# A minibinder for the Streptomyces immunity protein Imm1

Our target was the immunity protein Imm1, from Streptomyces.

Target sequence: MFEIRVICDPADADRVTAALTTAFAIGDARRYPTRDGKRTRLYLAADHHPAPKDWPTPEQAYASAPSINSEIGWTACTLATAECFTELDREFYLRKAALLDRIALLDEPAGTDGDATDTAFAAAVYLLDIDQPGVICDPRAYVRQQYARLHDQ

Starting binder sequence: GEDFEEELRKIFYYILAILDDPEAKEEFKERVLKEIIEILRKLQEDDDEESIRKLAKLLDSFEESQ

Predicted structure:
């Protein structure tokens, strides 16, 4: 595990991040302006890519998933009936994160909703915080792996 | 089909925001719980455009009283 630090033009930040994500597994990523405001600092938590066979594609992970509408119903109903300040189980958070990932995947190609991407990422990070797996990985890829394992049981 | 599915996703994010606030969650449960839960259970079984319209109407009423 290692940290990547980059100083670059703000216009290059996305392209640099994309290139690094191809070469490495990137977990937490933070951006800050430099003191003069002319450039961007990137701080990227990184590791080598895990073996490719261990990380399913979205199509593989969700092949047997119930419809998005059905999972919306289940997720919202479960939250609405839960007592305030009651912890829900890990399966709930995994299914919620998977649902939000699926919704984000629908919207990202069209570029229509950045909030969907942020919401999916936050739910995925929350599952990582529950599980504490000790690896650096894309949080949403982790959700796909865990969801696939849930359906393999 | 896609307009109605997009509307449901927007409704879902609104519900998540309400349920993330304990005080709003208790008011939401008190005012709309039985009707919303029955609609949400129907959505678990079937895609139903009428159920989504009912859900939207209930949430609009709840929102106007906030």
């Amino acid at each position: 595990m290692f940290e990547i630090r980059v100083i670059c033009d703000p216009a290059d930040a996305d392209r640099v991040t994309a290139a690094l994500t191809t070469a490495f597994a990137i977990g937490d990523a933070r951006r800050y302006p430099t003191r003069d405001g002319k450039r961007t600092r990137l701080y990227l938590a990184a590791d080598h890519h895990p073996a490719p066979k261990d990380w399913p594609t979205p199509e593989q992970a969700y092949a047997s998933a119930p419809s998005i509408n059905s999972e919306i119903g289940w997720t919202a109903c479960t939250l609405a009936t839960a007592e305030c300040f009651t912890e829900l189980d890990r399966e709930f958070y995994l299914r919620k994160a998977a649902l939000l990932d699926r919704i984000a995947l629908l919207d990202e190609p069209a570029g229509t909703d950045g909030d969907a991407t942020d919401t999916a990422f936050a739910a995925a990070v929350y599952l990582l915080d529950i599980d504490q797996p000790g690896v650096i990985c894309d949080p949403r890829a982790y959700v796909r792996q865990q969801y696939a394992r849930l359906h393999d049981q | 089909g896609e307009d109605f599915e997009e509307e449901l996703r927007k409704i879902f994010y609104y519900i998540l925001a309400i349920l993330d606030d304990p005080e709003a969650k208790e008011e939401f449960k008190e005012r709309v719980l039985k009707e919303i839960i029955e609609i949400l259970r129907k959505l678990q079984e079937d895609d139903d455009e009428e159920s989504i319209r009912k859900l939207a109407k209930l949430l609009d009423s709840f929102e106007e009283s906030q």

The structures and binding effects that follow were all computed, and only experiments could confirm them.

## Around the target's Gly73 and Leu100

We began with Leu43→Val, in the binder's second helix, where leucine grazed the target's Asn69, Ser70 and Gly73. With this mutation applied, predicted binding weakened, so the starting design stayed. Valine rested against Gly73 alone. It is shorter and branches next to the backbone, which may suit this helical position less well.

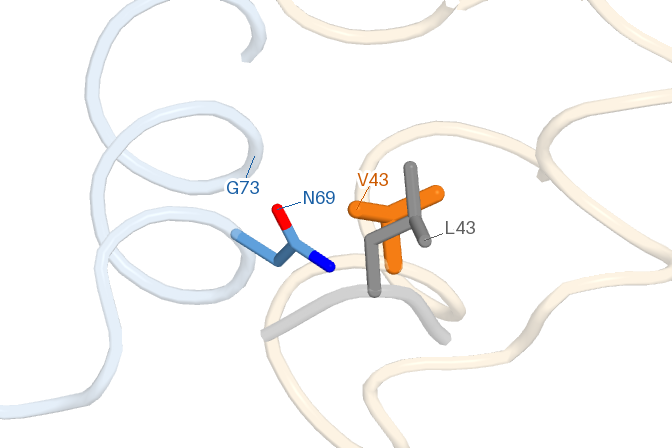
Leu43→Val beside the target's Asn69 and Gly73, with the old side chain gray, the new one orange and target residues blue. Dashes in these pictures mark polar contacts in a single prediction; the text follows the consensus of the predictions, so the two can differ.

The next design paired Tyr13→Phe with Lys29→Gln. Tyr13, in the first helix, lay against the target's Leu100, Ile103 and Thr119, while Lys29, in the second, skimmed Ala80, Ala82 and Glu83. If I had to sum up the prediction, it'd be much better, and both mutations were carried forward. Phenylalanine kept tyrosine's partners and added Ala116, and glutamine hydrogen-bonded to the backbone of Ala80 and Ala82. Dropping a hydroxyl may suit that greasy patch, and an amide is a natural backbone partner, but either could account for the gain.

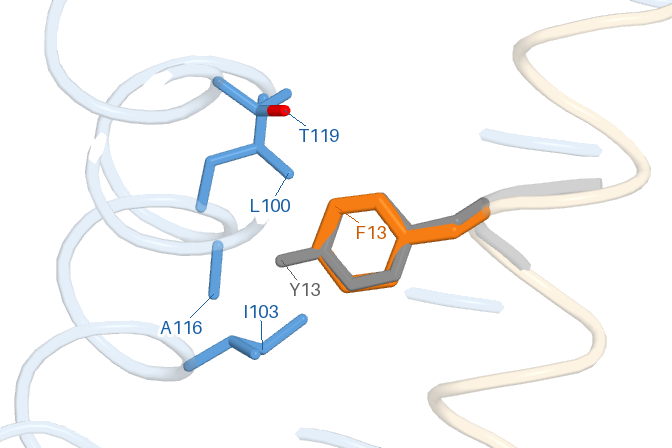
Tyr13→Phe among the target's Leu100, Ile103, Ala116 and Thr119.

Then came Leu8→Gly, Gln29→Arg and Leu43→Ile. Leu8, in the first helix, sat against the target's Asn69 and Ile72, Gln29 held the backbone of Ala80 and Ala82, and Leu43 now leaned on Asn69 and Gly73. The verdict was sharply reduced predicted binding, and we kept none of them. No reliable bound arrangement emerged, so I can only suggest that losing Leu8's side chain or Gln29's amide contributed.

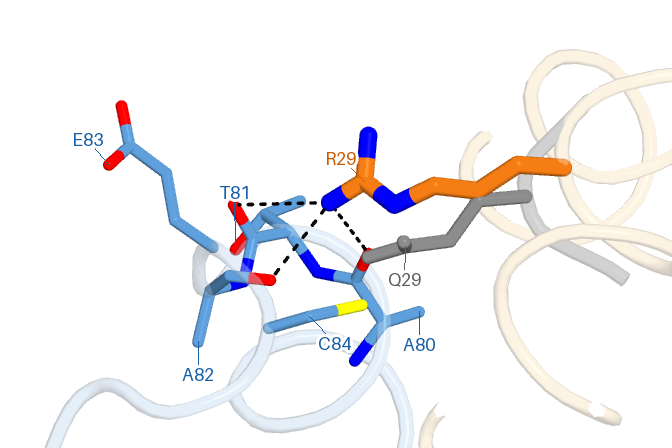
Gln29→Arg near the target's Ala80, Ala82 and Glu83.

Leu43→Ile appeared again, with Gln44→Glu and Asp46→Asn, all in the second helix. Leu43 touched the target's Asn69 and Gly73. Gln44 lay on Gly73 and Trp74, its backbone hydrogen-bonded to Ser70, and Asp46 hydrogen-bonded to Ser67. With these applied, modelled binding fell below that of the best design so far. Glutamate kept glutamine's contacts, but isoleucine only brushed the target and asparagine let go of Ser67. The looser fit or the new charge might have been responsible.

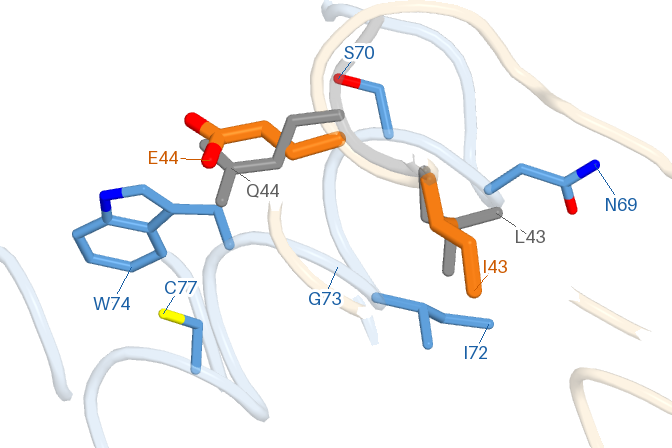
Gln44→Glu and Leu43→Ile near the target's Asn69, Ser70, Gly73 and Trp74.

## The Cys84 loop and the helix leading into it

Glu26→Thr changed a second-helix residue that only just reached Cys84, in a target loop. In two words, the prediction was far worse. Threonine grazed Cys84 too, and although the binder's Leu43 slipped off Gly73, the contacts hardly explain so large a drop. Glutamate may have been supporting the binder's own helix.

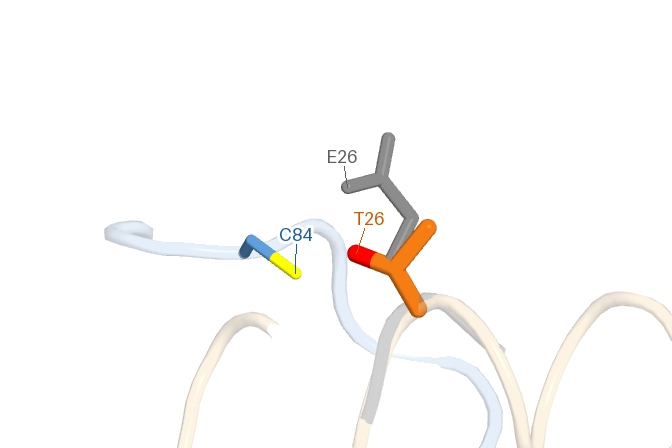
Glu26→Thr next to the target's Cys84.

Leu8→Gln replaced the leucine resting on the target's Asn69 and Ile72. The computed verdict was greatly reduced binding. Glutamine hydrogen-bonded to Asn69 but left Ile72, and the binder's Phe12 came away from Thr75. New salt bridges formed elsewhere, from the binder's Arg9 to Asp107 and its Asp20 to Lys96. Apparently these polar gains could not replace the hydrophobic packing against Ile72.

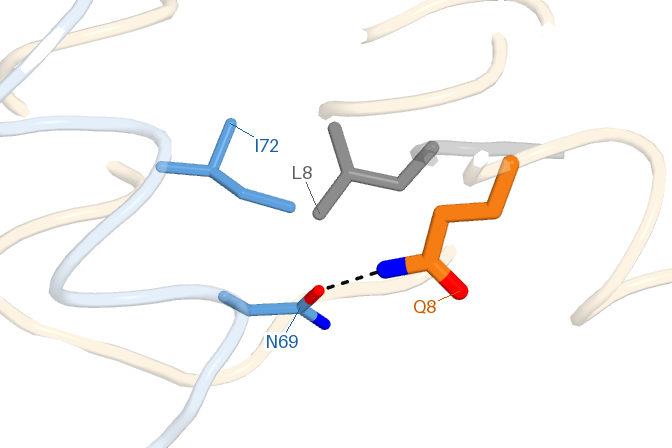
Leu8→Gln beside the target's Asn69 and Ile72.

Ile37→Val shortened a second-helix side chain lying against the target's Cys77 and Thr81. With this mutation, contact with the target was predicted to strengthen, and it joined the best design so far. Valine kept Cys77 and gave up Thr81, so no added contact explains the gain. Perhaps the smaller group let the helices settle together more comfortably.

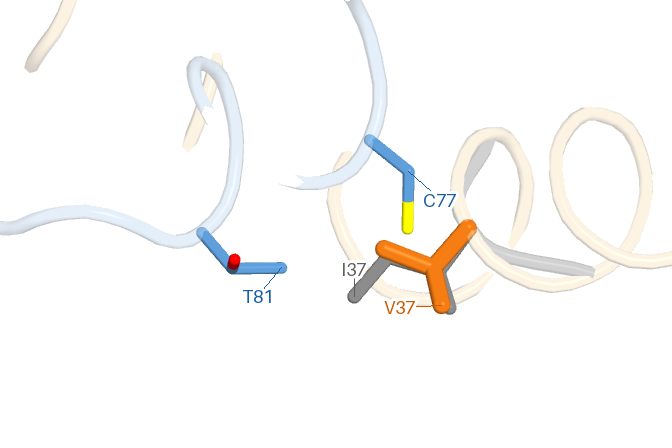
Ile37→Val against the target's Cys77 and Thr81.

Glu26→Ser returned to the glutamate at the fringe of the target's Cys84. My summary of the prediction would be much worse. Serine made no lasting contact with the target, though losing such a faint touch seems too little to explain the result. Both serine and threonine are uncharged and favor helices less than glutamate does, and either property could matter.

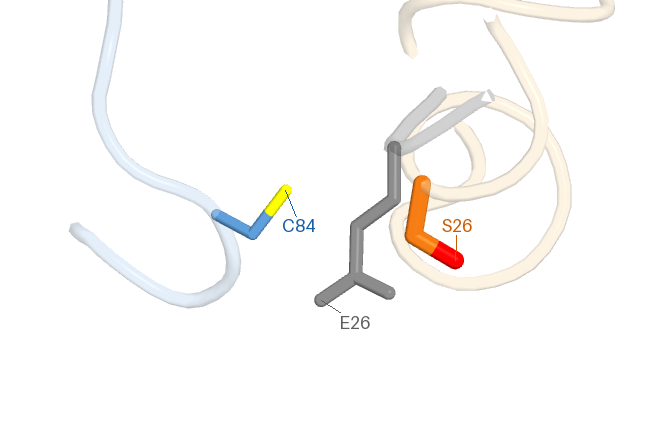
Glu26→Ser near the target's Cys84.

The following design combined Pro22→Ile and Leu40→Asn. Pro22, at the start of the second helix, met the target's Phe85, while Leu40, farther along, covered Gly73, Ala76 and Cys77. The verdict was a steep fall in predicted binding. Isoleucine still met Phe85. Asparagine kept Gly73 and Cys77 and hydrogen-bonded to the backbone of Trp74, but lost Ala76. Burying a polar amide among small, mostly nonpolar residues was plausibly costly, though removing proline could also have altered the binder's shape.

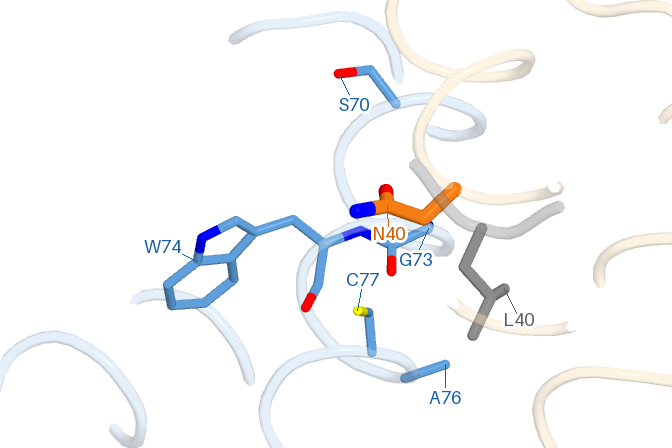
Leu40→Asn among the target's Gly73, Trp74, Ala76 and Cys77.

Lys25→Arg and Leu43→Lys changed opposite ends of the second helix. Lys25 hydrogen-bonded to the backbone of the target's Leu79 and Ala82 and lay along Cys84, while Leu43 touched Asn69 and Gly73. With both applied, binding was expected to weaken greatly, and the complex could not be modelled with confidence. Arginine's broad tip may not fit where lysine's did, or a charge at position 43 may be unwelcome.

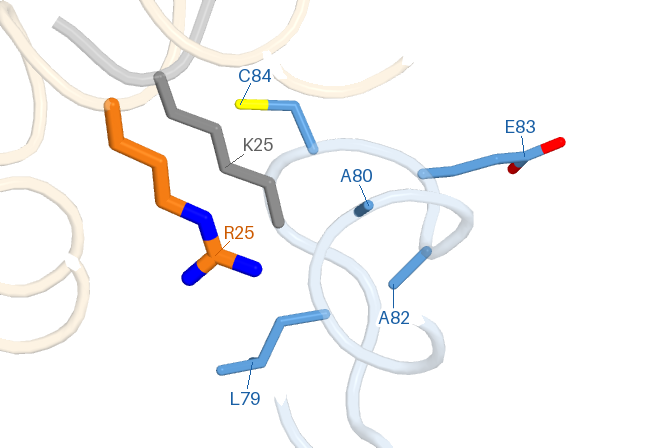
Lys25→Arg near the target's Leu79, Ala82 and Cys84.

## The Ile103 patch and its neighbors

Next we had Phe13→Tyr, Leu19→Ile and Arg41→His. Phe13 sat on the target's Leu100, Ile103, Ala116 and Thr119. Leu19, late in the first helix, touched Leu79 and Ala80, and Arg41, in the second, grazed Cys77. I'd sum up the prediction as far worse. Tyrosine kept all of phenylalanine's partners, isoleucine lost Ala80, and histidine settled on Cys77. The result fits the idea that a hydroxyl is unwelcome at position 13, but does not isolate it.

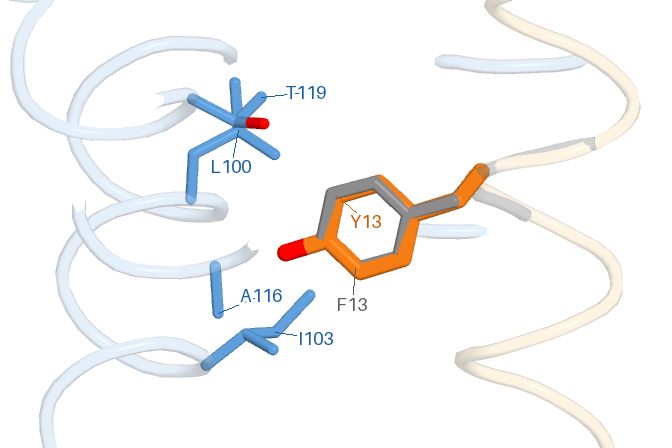
Phe13→Tyr among the target's Leu100, Ile103, Ala116 and Thr119.

Leu8→Ala, Leu33→Gly and Leu43→Ile each replaced a leucine. Leu8 had touched the target's Asn69 and Ile72, Leu33 in the second helix Ala80 and Thr81, and Leu43 Asn69 and Gly73. The modelled verdict was much reduced binding. Alanine scarcely reached its partners, glycine had no stable contact, and isoleucine retained only Gly73. The binder's Phe12 and Leu40 also lost some packing, which suggests that the hydrophobic face had loosened broadly.

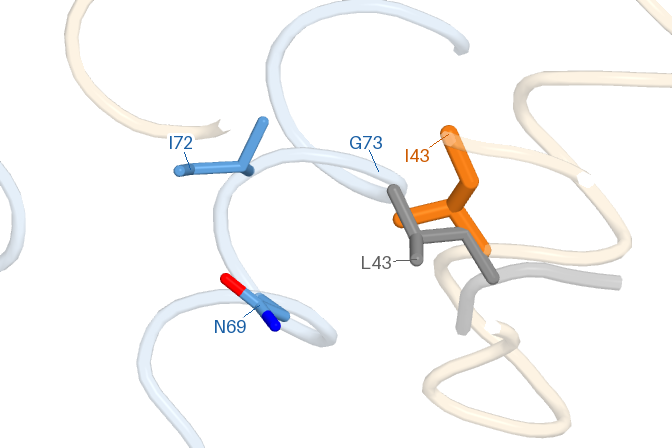
Leu43→Ile near the target's Asn69, Ile72 and Gly73.

Another design brought Arg9→Glu, Leu16→Ile and Glu26→Leu. In the first helix, Arg9 lay on the target's Ile103 and Leu106, and Leu16 brushed Leu79, Lys96 and Leu100. Glu26 skimmed Cys84. With these applied, predicted binding weakened severely. The new isoleucine and leucine packed against Leu79 and Cys84 respectively, but Glu9 lost Leu106 and sat close to the target's Asp107. Repulsion between those negative charges is a likely contributor, as is the loss of Glu26.

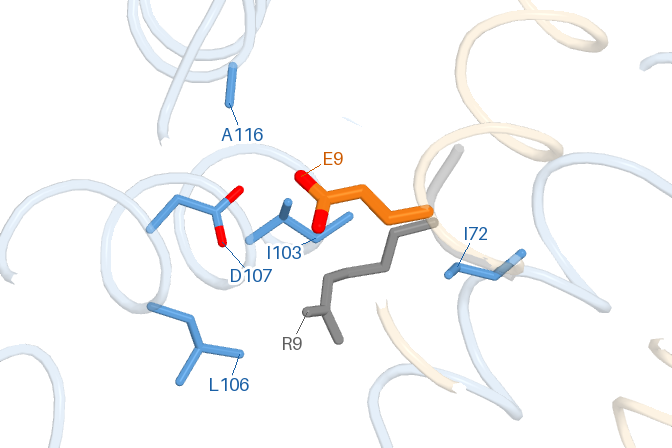
Arg9→Glu beside the target's Ile103, Leu106 and Asp107.

Phe13→Leu, on its own, removed the ring spanning the target's Leu100, Ile103, Ala116 and Thr119. Put briefly, the prediction was much worse. Leucine reached only Ala116 and Thr119, while the binder's Phe12 and Leu16 picked up Leu100. Being hydrophobic was apparently not enough here, since the patch seemed to need the ring's breadth.

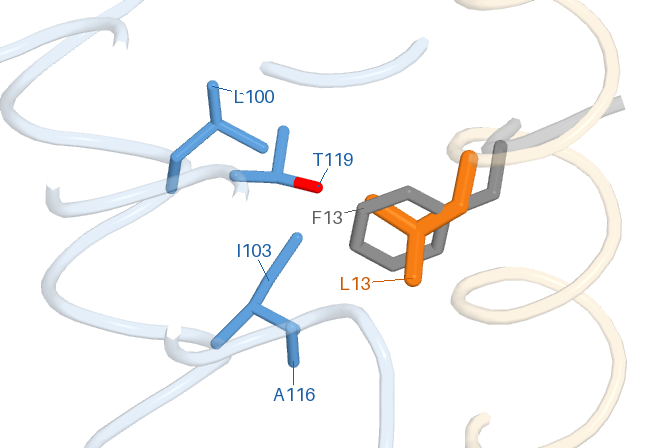
Phe13→Leu with the target's Leu100, Ile103, Ala116 and Thr119.

## The Ser70 end and the periphery

We then tried Phe4→Glu, Gln44→His and Asp46→Asn. Neither Phe4, early in the first helix, nor Asp46 now held on to the target. Gln44 lay on the target's Gly73 and Trp74, with its backbone bonded to Ser70. The verdict was improved predicted binding, and all three mutations entered the best design so far. Histidine kept those contacts and added hydrogen bonds to Ser70's side chain and backbone, while the binder's Asp47 gained one to Asn69. Glu4 and Asn46 stayed clear of the target. That makes histidine the most visible explanation, although the others could have helped indirectly.

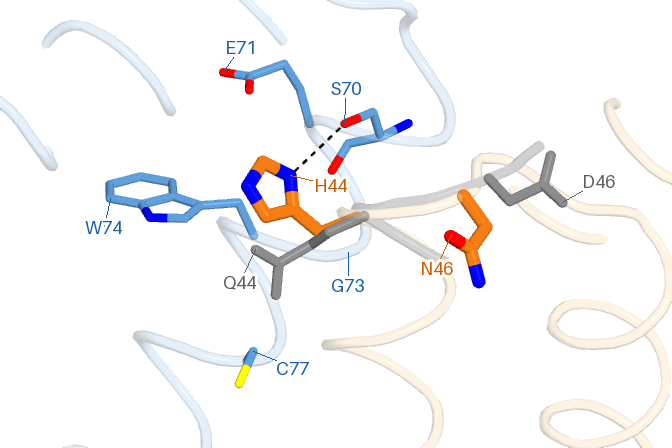
Gln44→His and Asp46→Asn near the target's Ser70, Gly73 and Trp74.

Leu43→Ile now came alone, replacing the leucine on the target's Asn69 and Gly73. With it applied, computed binding weakened. Isoleucine touched the same residues, so the contacts leave this unexplained. Like valine, however, it branches next to the backbone, which may be a poorer match for this stretch of helix.

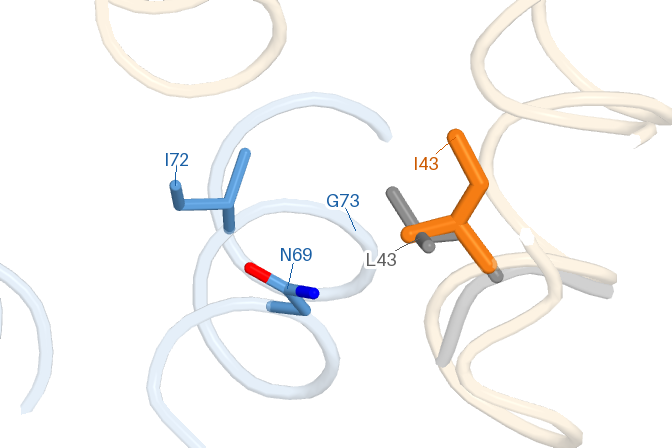
Leu43→Ile with the target's Asn69, Ile72 and Gly73.

Glu7→Leu and Ala17→Gly then accompanied Leu43→Ile. Glu7 and Ala17, in the first helix, had no regular target partners, whereas Leu43 had Asn69 and Gly73. In a word, the prediction was worse. Leu7 and Gly17 also stayed off the target, and isoleucine kept only Gly73. Since Leu43→Ile had been unfavorable alone, we cannot tell whether its companions added any cost.

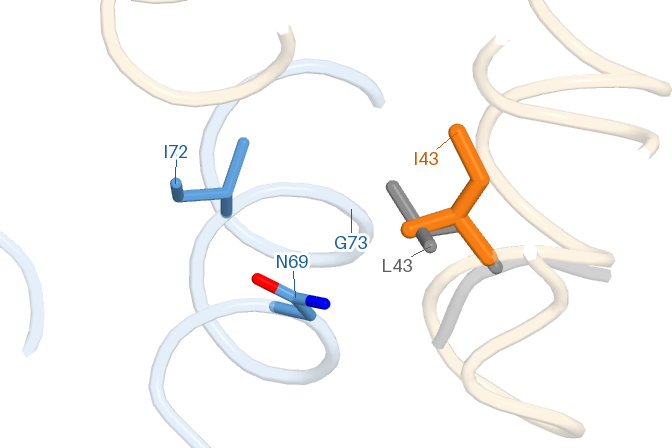
Leu43→Ile shown against the target's Asn69, Ile72 and Gly73.

Leu8→Tyr, Lys25→Ile and Leu40→His came together. Leu8 had rested on the target's Asn69 and Ile72, Lys25 had gripped the backbone of Leu79 and Ala82 beside Cys84, and Leu40 had covered Gly73, Ala76 and Cys77. The verdict was drastically reduced predicted binding, with no trustworthy placement of the binder. Isoleucine's side chain cannot make lysine's hydrogen bonds, and the rings may have crowded spaces that suited leucine, but these effects cannot be separated.

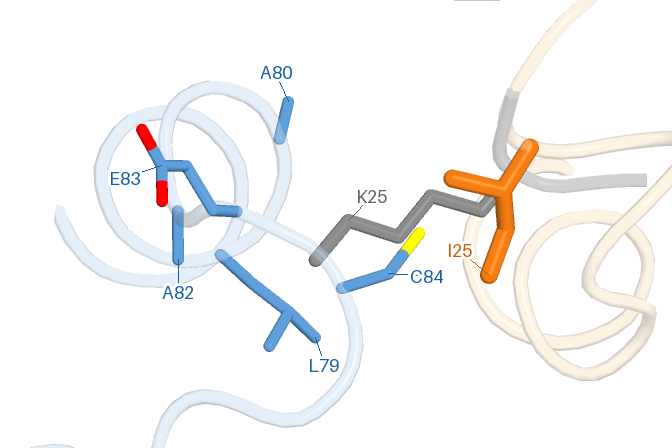
Lys25→Ile, laid onto the earlier design's pose, near the target's Leu79, Ala82 and Cys84.

Ser61→Gly changed a third-helix residue with no sustained target contact. With this mutation, binding was predicted to weaken, and we did not keep it. Glycine made no contact either, but the binder's Leu33 lost the target's Ala80. Added flexibility in the supporting helix may have carried through to the interface.

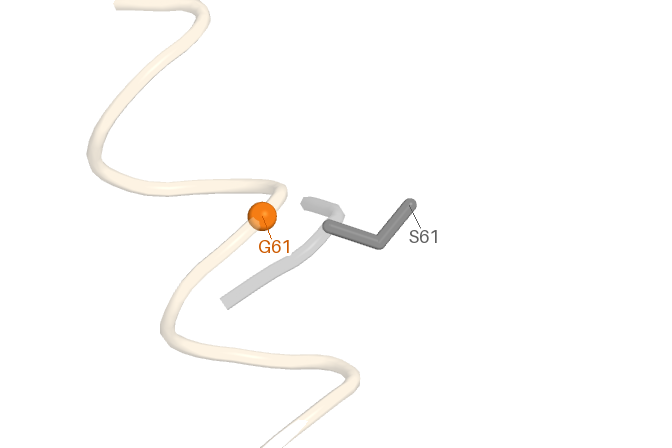
Ser61→Gly, with no target residue close enough to be drawn.

## What the target wants from a binder

The best design overall carried Phe4→Glu, Tyr13→Phe, Lys29→Gln, Ile37→Val, Gln44→His and Asp46→Asn. It was predicted to bind far better than the starting design, with a confidently modelled interface.

Final binder sequence: GEDEEEELRKIFFYILAILDDPEAKEEFQERVLKEIVEILRKLHENDDEESIRKLAKLLDSFEESQ

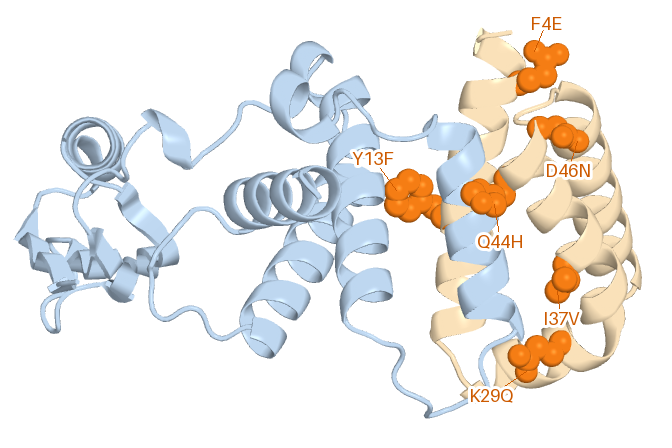
The whole final complex, with the target pale blue, the binder pale orange and side chains that differ from the start as orange spheres.

The predictions favor a well-filled hydrophobic face. On the binder's first helix, that means leucine at 8 against the target's Ile72 and phenylalanine at 13 across Leu100 and Ile103, with Phe12, which was never varied, between them. On the second, single mutations favored valine over isoleucine at 37, and leucine over valine or isoleucine at 43. Leucines at 19, 33 and 40 complete the face, though they were changed only in combination.

Around that face, the predictions favor polar groups with well-placed partners: the binder's Lys25 and Gln29 for the target backbone around Ala82, and its His44 for Ser70. That evidence also comes from combined mutations. Glutamate was preferred at 26, for reasons its light contact with Cys84 leaves unclear.

The predictions argue against trading hydrophobic packing for a hydrogen bond at position 8, giving up the ring at 13, or putting glycine in the supporting helix at 61. More tentatively, they also argue against a negative charge at 9, next to the target's Asp107.